The starting design was a nanobody directed at a TusA family sulfurtransferase from Vineibacter terrae.

Target: MSPEASIDITGDVCPMTFVRVKLALEKLPSGAVLRVRLNAGEPLRNVPRSARAEGHEILELVPEAEGSSIHRLMLRRS

Starting nanobody: QVQLQESGGGLVQAGGSLRLSCAASEHLPGIDVMGWFRQAPGKEREFVAAIGLSDGSTYYADSVKGRFTISRDNAKRTQYLQMSSLKPEDTAVYYCAAFNLFTYGSSRPFLLYWGQGTQVTVSS

A model of the two together, with the target as the first chain:
Amino acid sequence: MSPEASIDITGDVCPMTFVRVKLALEKLPSGAVLRVRLNAGEPLRNVPRSARAEGHEILELVPEAEGSSIHRLMLRRS
Amino acid sequence: QVQLQESGGGLVQAGGSLRLSCAASEHLPGIDVMGWFRQAPGKEREFVAAIGLSDGSTYYADSVKGRFTISRDNAKRTQYLQMSSLKPEDTAVYYCAAFNLFTYGSSRPFLLYWGQGTQVTVSS
Repeated sequence: MSPEASIDITGDVCPMTFVRVKLALEKLPSGAVLRVRLNAGEPLRNVPRSARAEGHEILELVPEAEGSSIHRLMLRRS
Repeated sequence: QVQLQESGGGLVQAGGSLRLSCAASEHLPGIDVMGWFRQAPGKEREFVAAIGLSDGSTYYADSVKGRFTISRDNAKRTQYLQMSSLKPEDTAVYYCAAFNLFTYGSSRPFLLYWGQGTQVTVSS
């Protein structure tokens, strides 16, 4: 597998969290996968919801490691 | 120290135009995108427009599409936001921003720079 596109938004707060994800997805071709590292809490609620509302697919959303508050979100651009 | 300096704000009548400028004081290693955000009183800061530094791709919030145009002069390290058909709802402090989008297998730091903001007031 070629290197996947990835982004780390653990340093972002609203509205930058989804804005950074949105812009990253828009630079990728349709069907491409974006790996997102994000914090629990508001980003974990908002980013997957907003991505789905814009038509993107959630492939995976899991803690980065057992017990971790940081999560891995895998998105497929519509 | 990296500084982003906005200019061009002011008072304008509805339907009018303004051009905002944002200059970087030096080269910004690792930055992928420059853009504009805005914040009206009592509201959260919201995305307006962005331009990719390598490919020149442009992105706009739905509320400004067709009215605003972002562009960049790489030699001057300056980006511009041409605002046309302005509405009272566009009244806000406009902030220039510079940030990265991607990390590739490294723990490269999140990068985000903000300007100080420039006031745009659109009267009816």

Residues are numbered sequentially along each chain, without an antibody numbering scheme. All structures and outcomes here were computed, and none was tested by experiment.

The nanobody sat against a helical face of the target. Its framework residues Phe37 and Phe47 covered target Met16, Val19 and Leu23, while in CDR2, Tyr59 lay against target Leu23 and Glu26, and Asp55 formed a salt bridge with target Lys27. CDR3 supplied most of the rest: Phe99 through Phe102 followed the helix around target Arg20, Thr103 paired with the target's strand at Ser6, and Phe110 reached its Gly11–Asp12 loop. Each trial edited the best design so far, called the parent.

## Trial 1: position 103

Changing Thr103 to Asn in CDR3 left the ranking about level. Asparagine gave up threonine's hydrogen bonds to target Ser6, including the backbone pairing, and bonded instead to target Arg20 and the Asp8 backbone. The exchange apparently broke even, and the parent stayed.

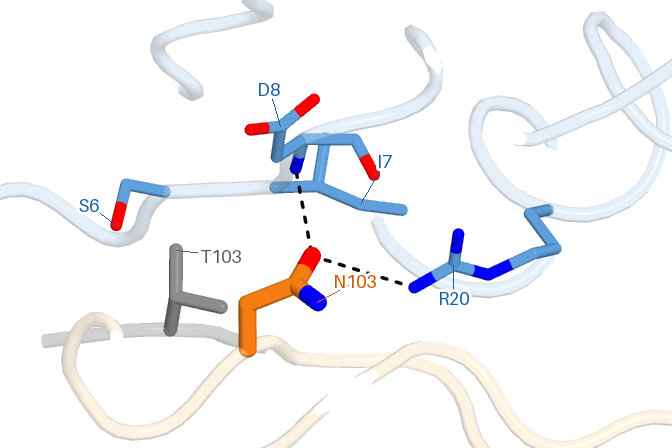
Thr103 to Asn near target Ser6, Asp8 and Arg20, with the old side chain gray, the new one orange and target residues blue. Each close-up shows one of several predicted models, with close polar atoms joined by dashes; the text follows the consensus of the predictions, so the two can differ.

## Trial 2: positions 100 and 110

With Asn100 to Tyr and Phe110 to Tyr, both in CDR3, the design ranked better and became the parent. Tyrosine adds a hydroxyl to phenylalanine's ring, and Tyr110 made new hydrogen bonds to target Asp12 and the Gly11 backbone. Tyr100 kept only the backbone bond to target Arg20. The loop bonds plausibly helped, although the edits were not separated.

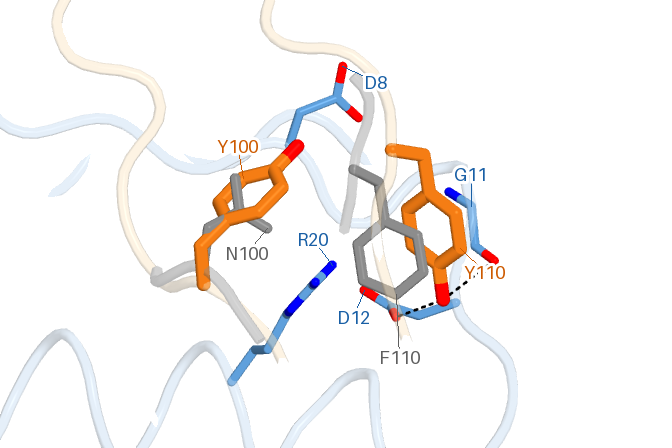
Asn100 to Tyr and Phe110 to Tyr beside target Gly11, Asp12 and Arg20.

## Trial 3: position 103

Thr103 to Asn, made on the new parent, ranked better and was carried forward. This time asparagine preserved the backbone pairing with target Ser6 while replacing threonine's other bond there with one to the target's Asp8 backbone. Holding both points on the strand may explain why the same edit fared differently in a new setting.

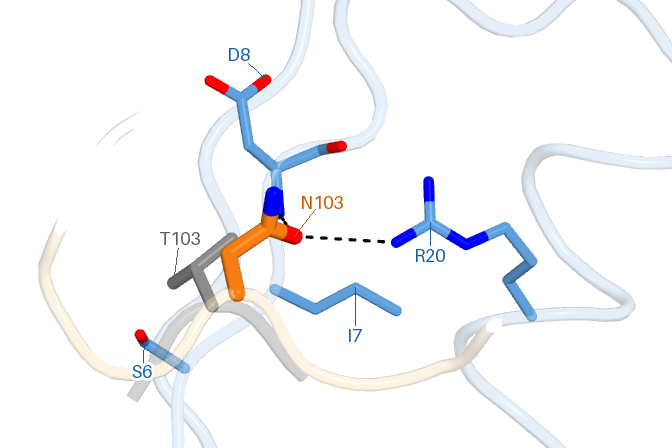
Thr103 to Asn along target Ser6, Ile7 and Asp8.

## Trial 4: positions 55, 100 and 103

Together, Asp55 to Lys in CDR2, Tyr100 to Leu and Asn103 to Thr ranked far worse and were dropped. Reversing the charge at 55 removed the salt bridge with target Lys27, and threonine lost the bond to the target's Asp8 backbone. Leu100 still bonded to target Arg20 through its backbone. The nanobody also shifted, drawing its Phe37 and Phe47 off target Val19, so no single edit could be blamed.

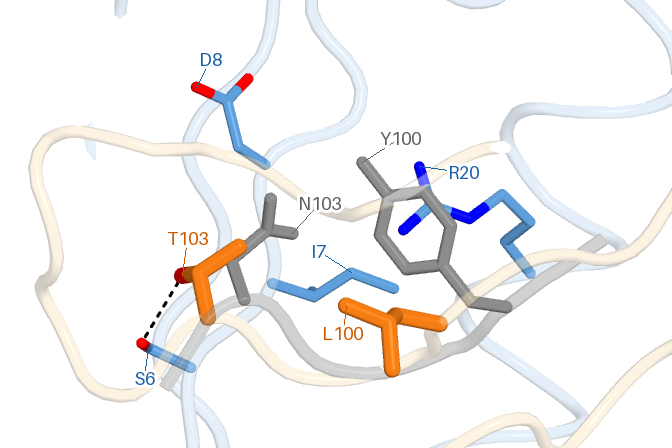
Tyr100 to Leu and Asn103 to Thr near target Ser6, Asp8 and Arg20.

## Trial 5: positions 59, 101 and 110

Tyr59 to Phe, Leu101 to Ile and Tyr110 to Ile made little difference to the ranking, and the parent was retained. Phe59 still covered target Leu23 and Glu26, while Ile101 kept the backbone bond to target Arg20 and met Leu23, Ala24 and Lys27. Ile110 lost hold of the target loop. The conservative swaps on the helix may have offset that loss.

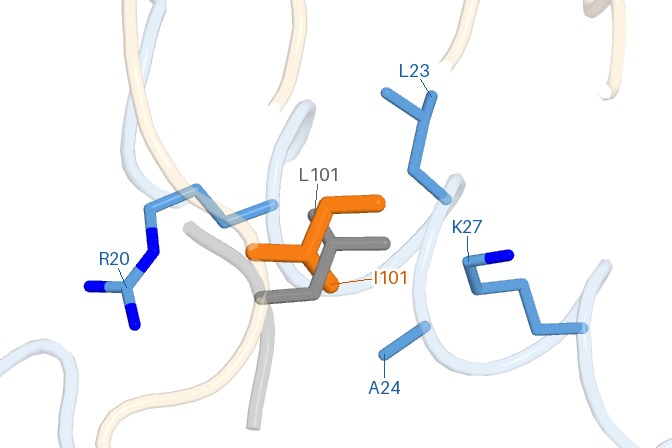
Leu101 to Ile among target Arg20, Leu23, Ala24 and Lys27.

## Trial 6: positions 100 and 104

The CDR3 pair Tyr100 to Asn and Tyr104 to Asp was expected to help, and gave the next parent. The restored asparagine regained its additional hydrogen bond to target Arg20, showing that a ring was unnecessary here. Tyr104 had only grazed target Ser6, and Asp104 made no lasting contact. Since binder Leu101 meanwhile lost its hold on Arg20, the contacts explained the gain only partly.

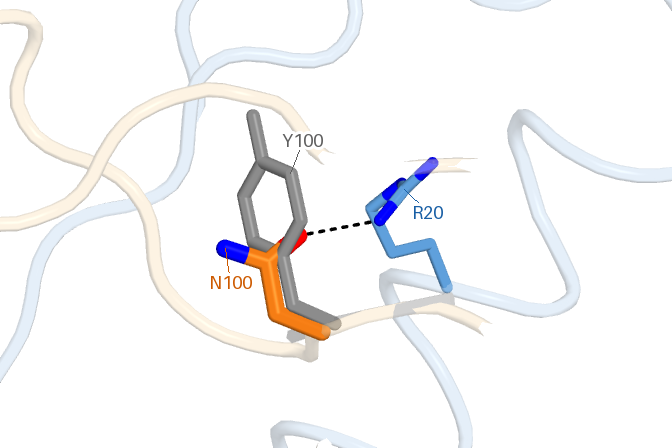
Tyr100 to Asn beside target Arg20.

## Trial 7: positions 101 and 110

Leu101 to Trp with Tyr110 to Met ranked much worse, leaving the parent in place. The bulky tryptophan touched target Leu23 and Lys27 but no longer Ala24. Methionine, lacking a hydroxyl, lost the hydrogen bonds to target Gly11 and Asp12 and met only Arg20. Either change could have contributed.

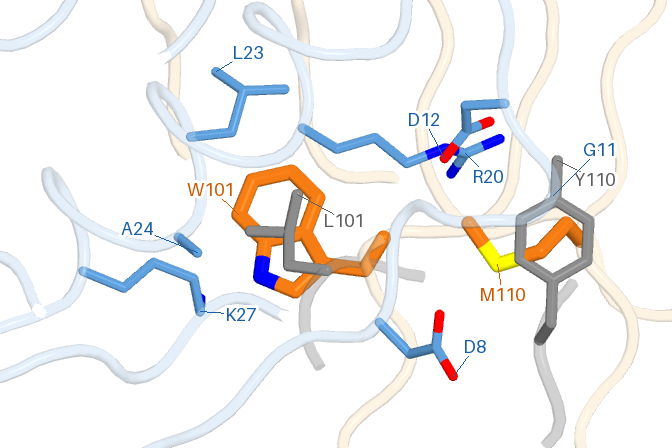
Leu101 to Trp and Tyr110 to Met with target Gly11, Asp12, Arg20, Leu23, Ala24 and Lys27.

## Trial 8: positions 29, 52 and 105

A design carrying Pro29 to Phe in CDR1, Gly52 to Leu in CDR2 and Gly105 to Ser in CDR3 ranked better and took over as parent. Only Leu52 reached the target, resting against Lys27, whose long carbon chain can suit a nonpolar neighbor. Binder Val33 gained target Leu23, and binder Leu101 recovered its backbone bond to target Arg20, although the Asp55 salt bridge and some other hydrogen bonds disappeared. Better packing may have outweighed those losses, but indirect effects from 29 and 105 remained possible.

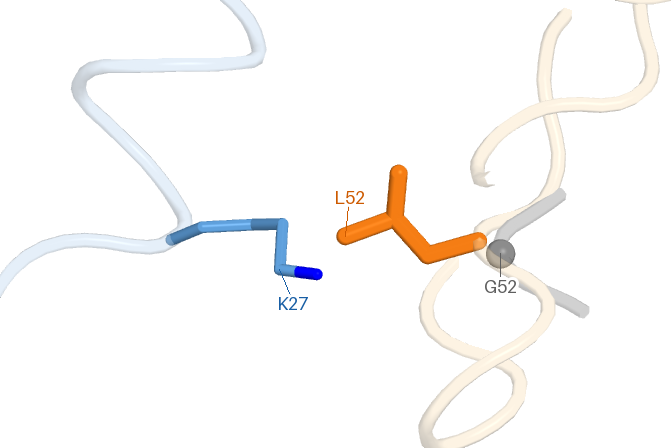
Gly52 to Leu next to target Lys27.

## Trial 9: position 101

On its own, Leu101 to His was expected to hurt badly and was set aside. Leucine had spanned target Arg20, Leu23, Ala24 and Lys27, with a backbone bond to Arg20; histidine retained only Leu23. Binder Asn103 also lost its pairing with target Ser6. A polar ring seemed a poor match for this largely nonpolar patch.

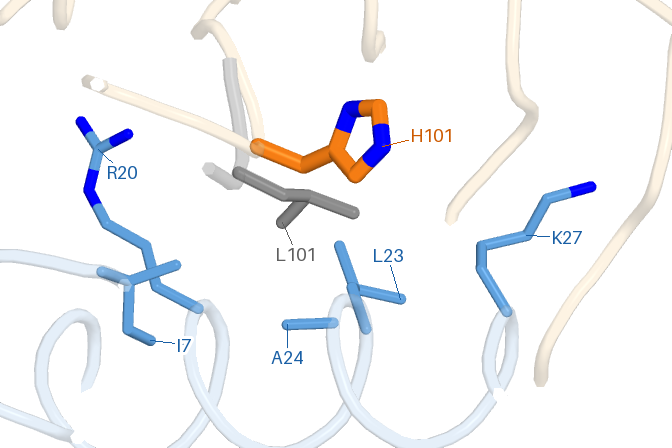
Leu101 to His among target Arg20, Leu23, Ala24 and Lys27.

## Trial 10: position 59

Tyr59 to Asp in CDR2 ranked far below the parent and was discarded. The variant could not be placed reliably on the target, so its contacts were unknown. Tyrosine had covered target Leu23 and Glu26, and aspartate would remove that cover while bringing a negative charge near the glutamate. The earlier tolerance of Phe59 suggested that the ring mattered more than the hydroxyl.

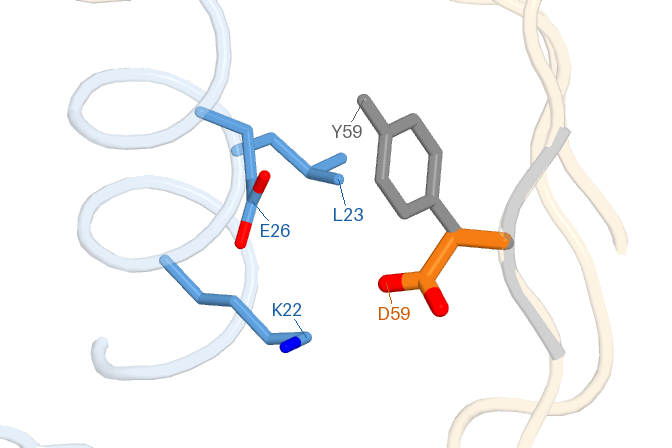
Tyr59 to Asp, laid onto the parent's pose, near target Lys22, Leu23 and Glu26.

## Trial 11: positions 101 and 102

Combining Leu101 to Glu with Phe102 to Trp gave a far worse ranking, and neither edit was kept. Glutamate formed a salt bridge with target Lys27 but abandoned leucine's other partners. Phe102 had nestled among target Ala5, Ala24, Lys27, Leu28 and Leu34, whereas tryptophan lay against Asp8 and Arg20, where binder Asn103 lost its bonds. The new ion pair apparently could not repay those losses.

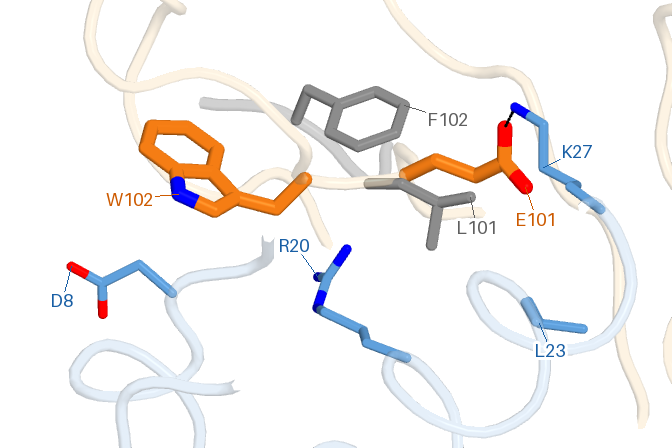
Leu101 to Glu and Phe102 to Trp near target Asp8, Arg20, Leu23 and Lys27, with the parent laid onto the new pose.

## Trial 12: position 99

The CDR3 edit Phe99 to Lys was expected to hurt severely and was not adopted. No dependable binding arrangement emerged. Phenylalanine had rested against target Met16, Arg20 and Leu23, so lysine probably stripped nonpolar surface from the center of the interface while putting a positive charge beside the arginine.

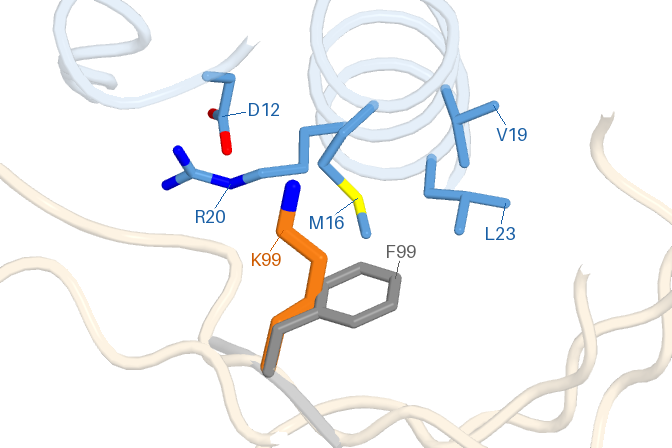
Phe99 to Lys, laid onto the parent's pose, near target Met16, Arg20 and Leu23.

## Trial 13: position 100

Replacing Asn100 with Glu ranked far worse, so asparagine stayed. Although opposite in charge to target Arg20, glutamate only brushed it and formed no salt bridge. The backbone bond that Asn, Tyr and Leu had all made here vanished, and binder Leu101 lost target Lys27. The charged side chain may have unsettled this stretch of CDR3.

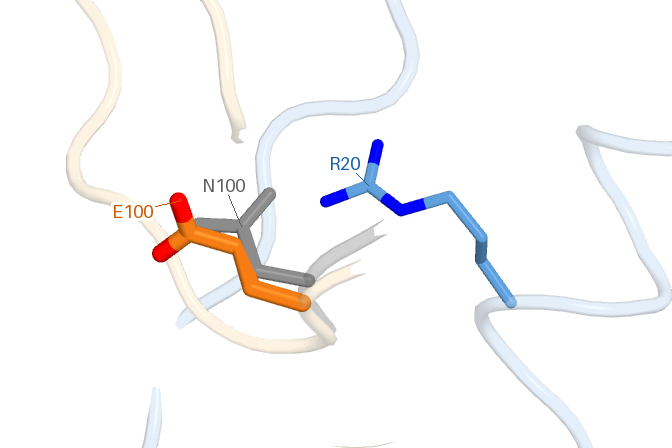
Asn100 to Glu beside target Arg20.

## Trial 14: position 101

Leu101 to Phe also ranked much worse and was rejected. The ring still met target Leu23, Ala24 and Lys27, but lost Arg20 and the backbone bond to it. Neighboring binder Phe102 came away from target Ala5, Ala24 and Lys27. Being hydrophobic was evidently insufficient: alongside the His and Trp variants, this suggested that the site suited a branched aliphatic shape better than a ring.

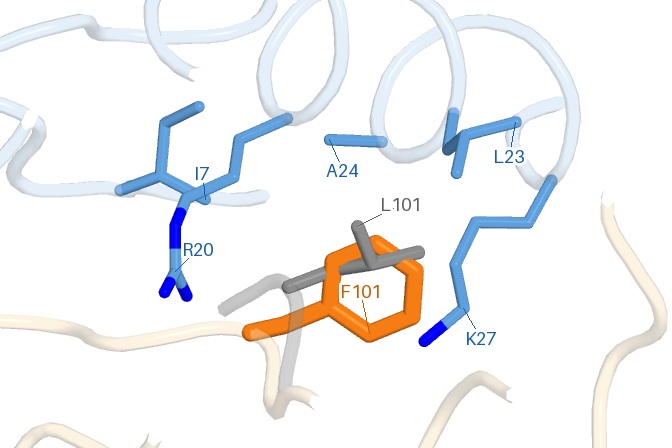
Leu101 to Phe among target Arg20, Leu23, Ala24 and Lys27.

## Trial 15: positions 50 and 110

The parent stood after Ala50 to Asn in CDR2 and Tyr110 to Ile ranked far worse. How this variant would sit was uncertain. Ala50 had been just within reach of target Leu23, an unpromising neighbor for a larger polar group, and isoleucine could not reproduce tyrosine's bond to target Asp12. Ile110 had been tolerated in trial 5, which cast suspicion on Asn50, though the parent had since changed.

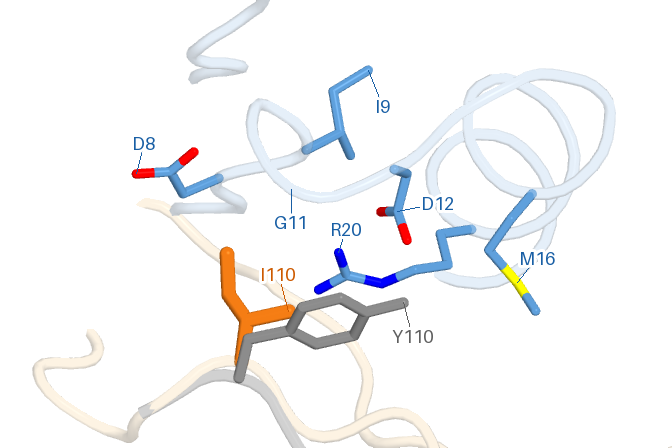
Tyr110 to Ile, laid onto the parent's pose, near target Gly11, Asp12 and Arg20.

## Trial 16: position 54

Ser54 to Gly in CDR2 ranked about the same, and serine was kept. It had only skimmed target Lys27, and glycine made no persistent contact. This peripheral side chain seemed to contribute little.

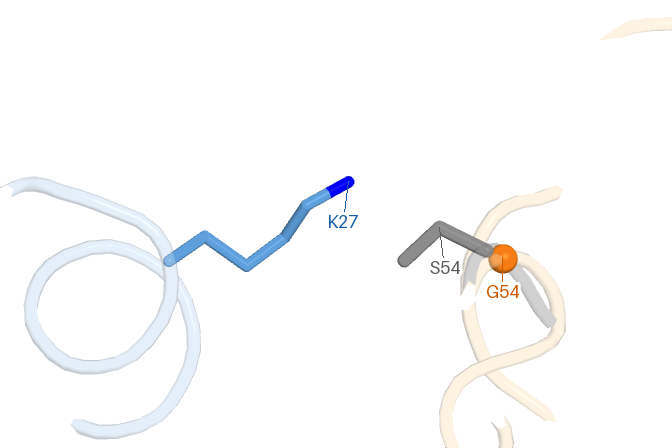
Ser54 to Gly near target Lys27.

## Trial 17: positions 105 and 110

Ser105 to Tyr plus Tyr110 to Phe was expected to hurt considerably and went no further. Tyr105 reached target Asp8 and Arg37, where serine had made no steady contact. Phe110 still lay against target Asp12 and Arg20 but lacked the hydrogen bond to Asp12, and binder Leu101 lost target Lys27. The missing hydroxyl, the added bulk or both may have been responsible.

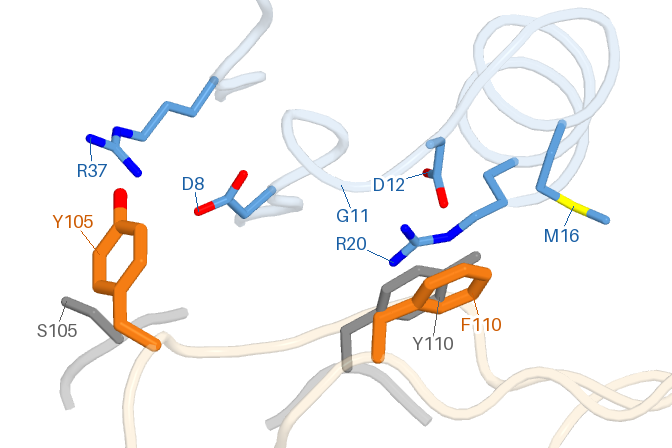
Ser105 to Tyr and Tyr110 to Phe near target Asp8, Asp12, Arg20 and Arg37.

## Trial 18: positions 103 and 110

Asn103 to Ile with Tyr110 to Trp ranked far worse and was not carried forward. Isoleucine paired its backbone with target Asp8 instead of Ser6 and, having no amide side chain, lost the bond to target Arg20. Trp110 kept a hydrogen bond to target Asp12, but binder Leu101 lost its bond to Arg20 and binder Phe102 left target Leu34. CDR3 appeared to have slipped along the strand, though neither edit was isolated.

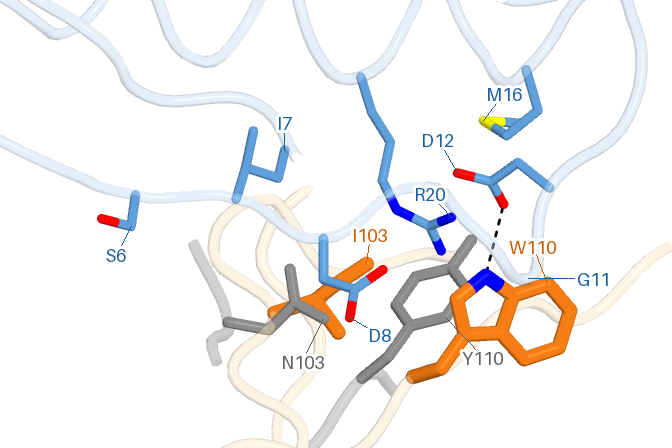
Asn103 to Ile and Tyr110 to Trp near target Ser6, Asp8, Asp12 and Arg20.

## The resulting design

The best design was the one from trial 8, which ranked far better than the start and had a confidently predicted interface. It carried Pro29 to Phe, Gly52 to Leu, Thr103 to Asn, Tyr104 to Asp, Gly105 to Ser and Phe110 to Tyr, with position 100 back at asparagine.

Final nanobody: QVQLQESGGGLVQAGGSLRLSCAASEHLFGIDVMGWFRQAPGKEREFVAAILLSDGSTYYADSVKGRFTISRDNAKRTQYLQMSSLKPEDTAVYYCAAFNLFNDSSSRPYLLYWGQGTQVTVSS

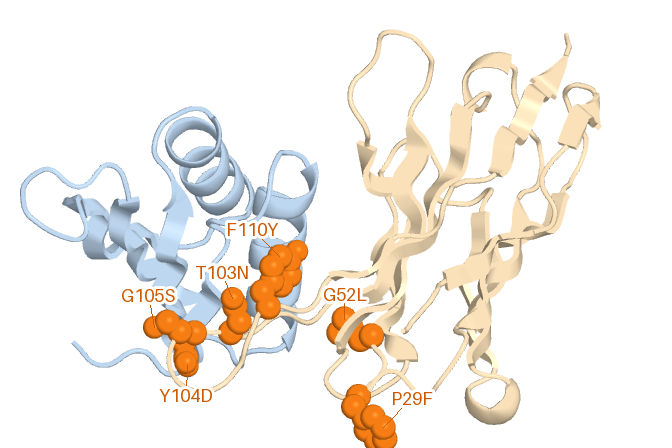
The final complex, with the target pale blue, the binder pale orange and side chains that differ from the start as orange spheres.

## What this target wants

The predictions favored nonpolar cover for the target helix from Met16 to Lys27, supplied by binder Phe37, Phe47 and Phe99, an aromatic ring at 59, and leucine or possibly isoleucine at 101. Binder Phe102 filled the patch beside target Ala24, Leu28 and Leu34, and Leu52 against target Lys27 belonged to a favorable combination.

Around that core, they favored well-placed hydrogen bonds: from the binder backbone at 100 and 101 to target Arg20, and from Asn103 to the target strand at Ser6 and Asp8. Tyr110, bonded to target Asp12, was a good choice, though not always essential.

They argued against charged residues at binder positions 59, 99 and 100, and against rings at 101. Glu101 and Trp102 also fared poorly together. Above all, the predictions favored keeping CDR3 seated between helix and strand over gaining a new contact that displaced it.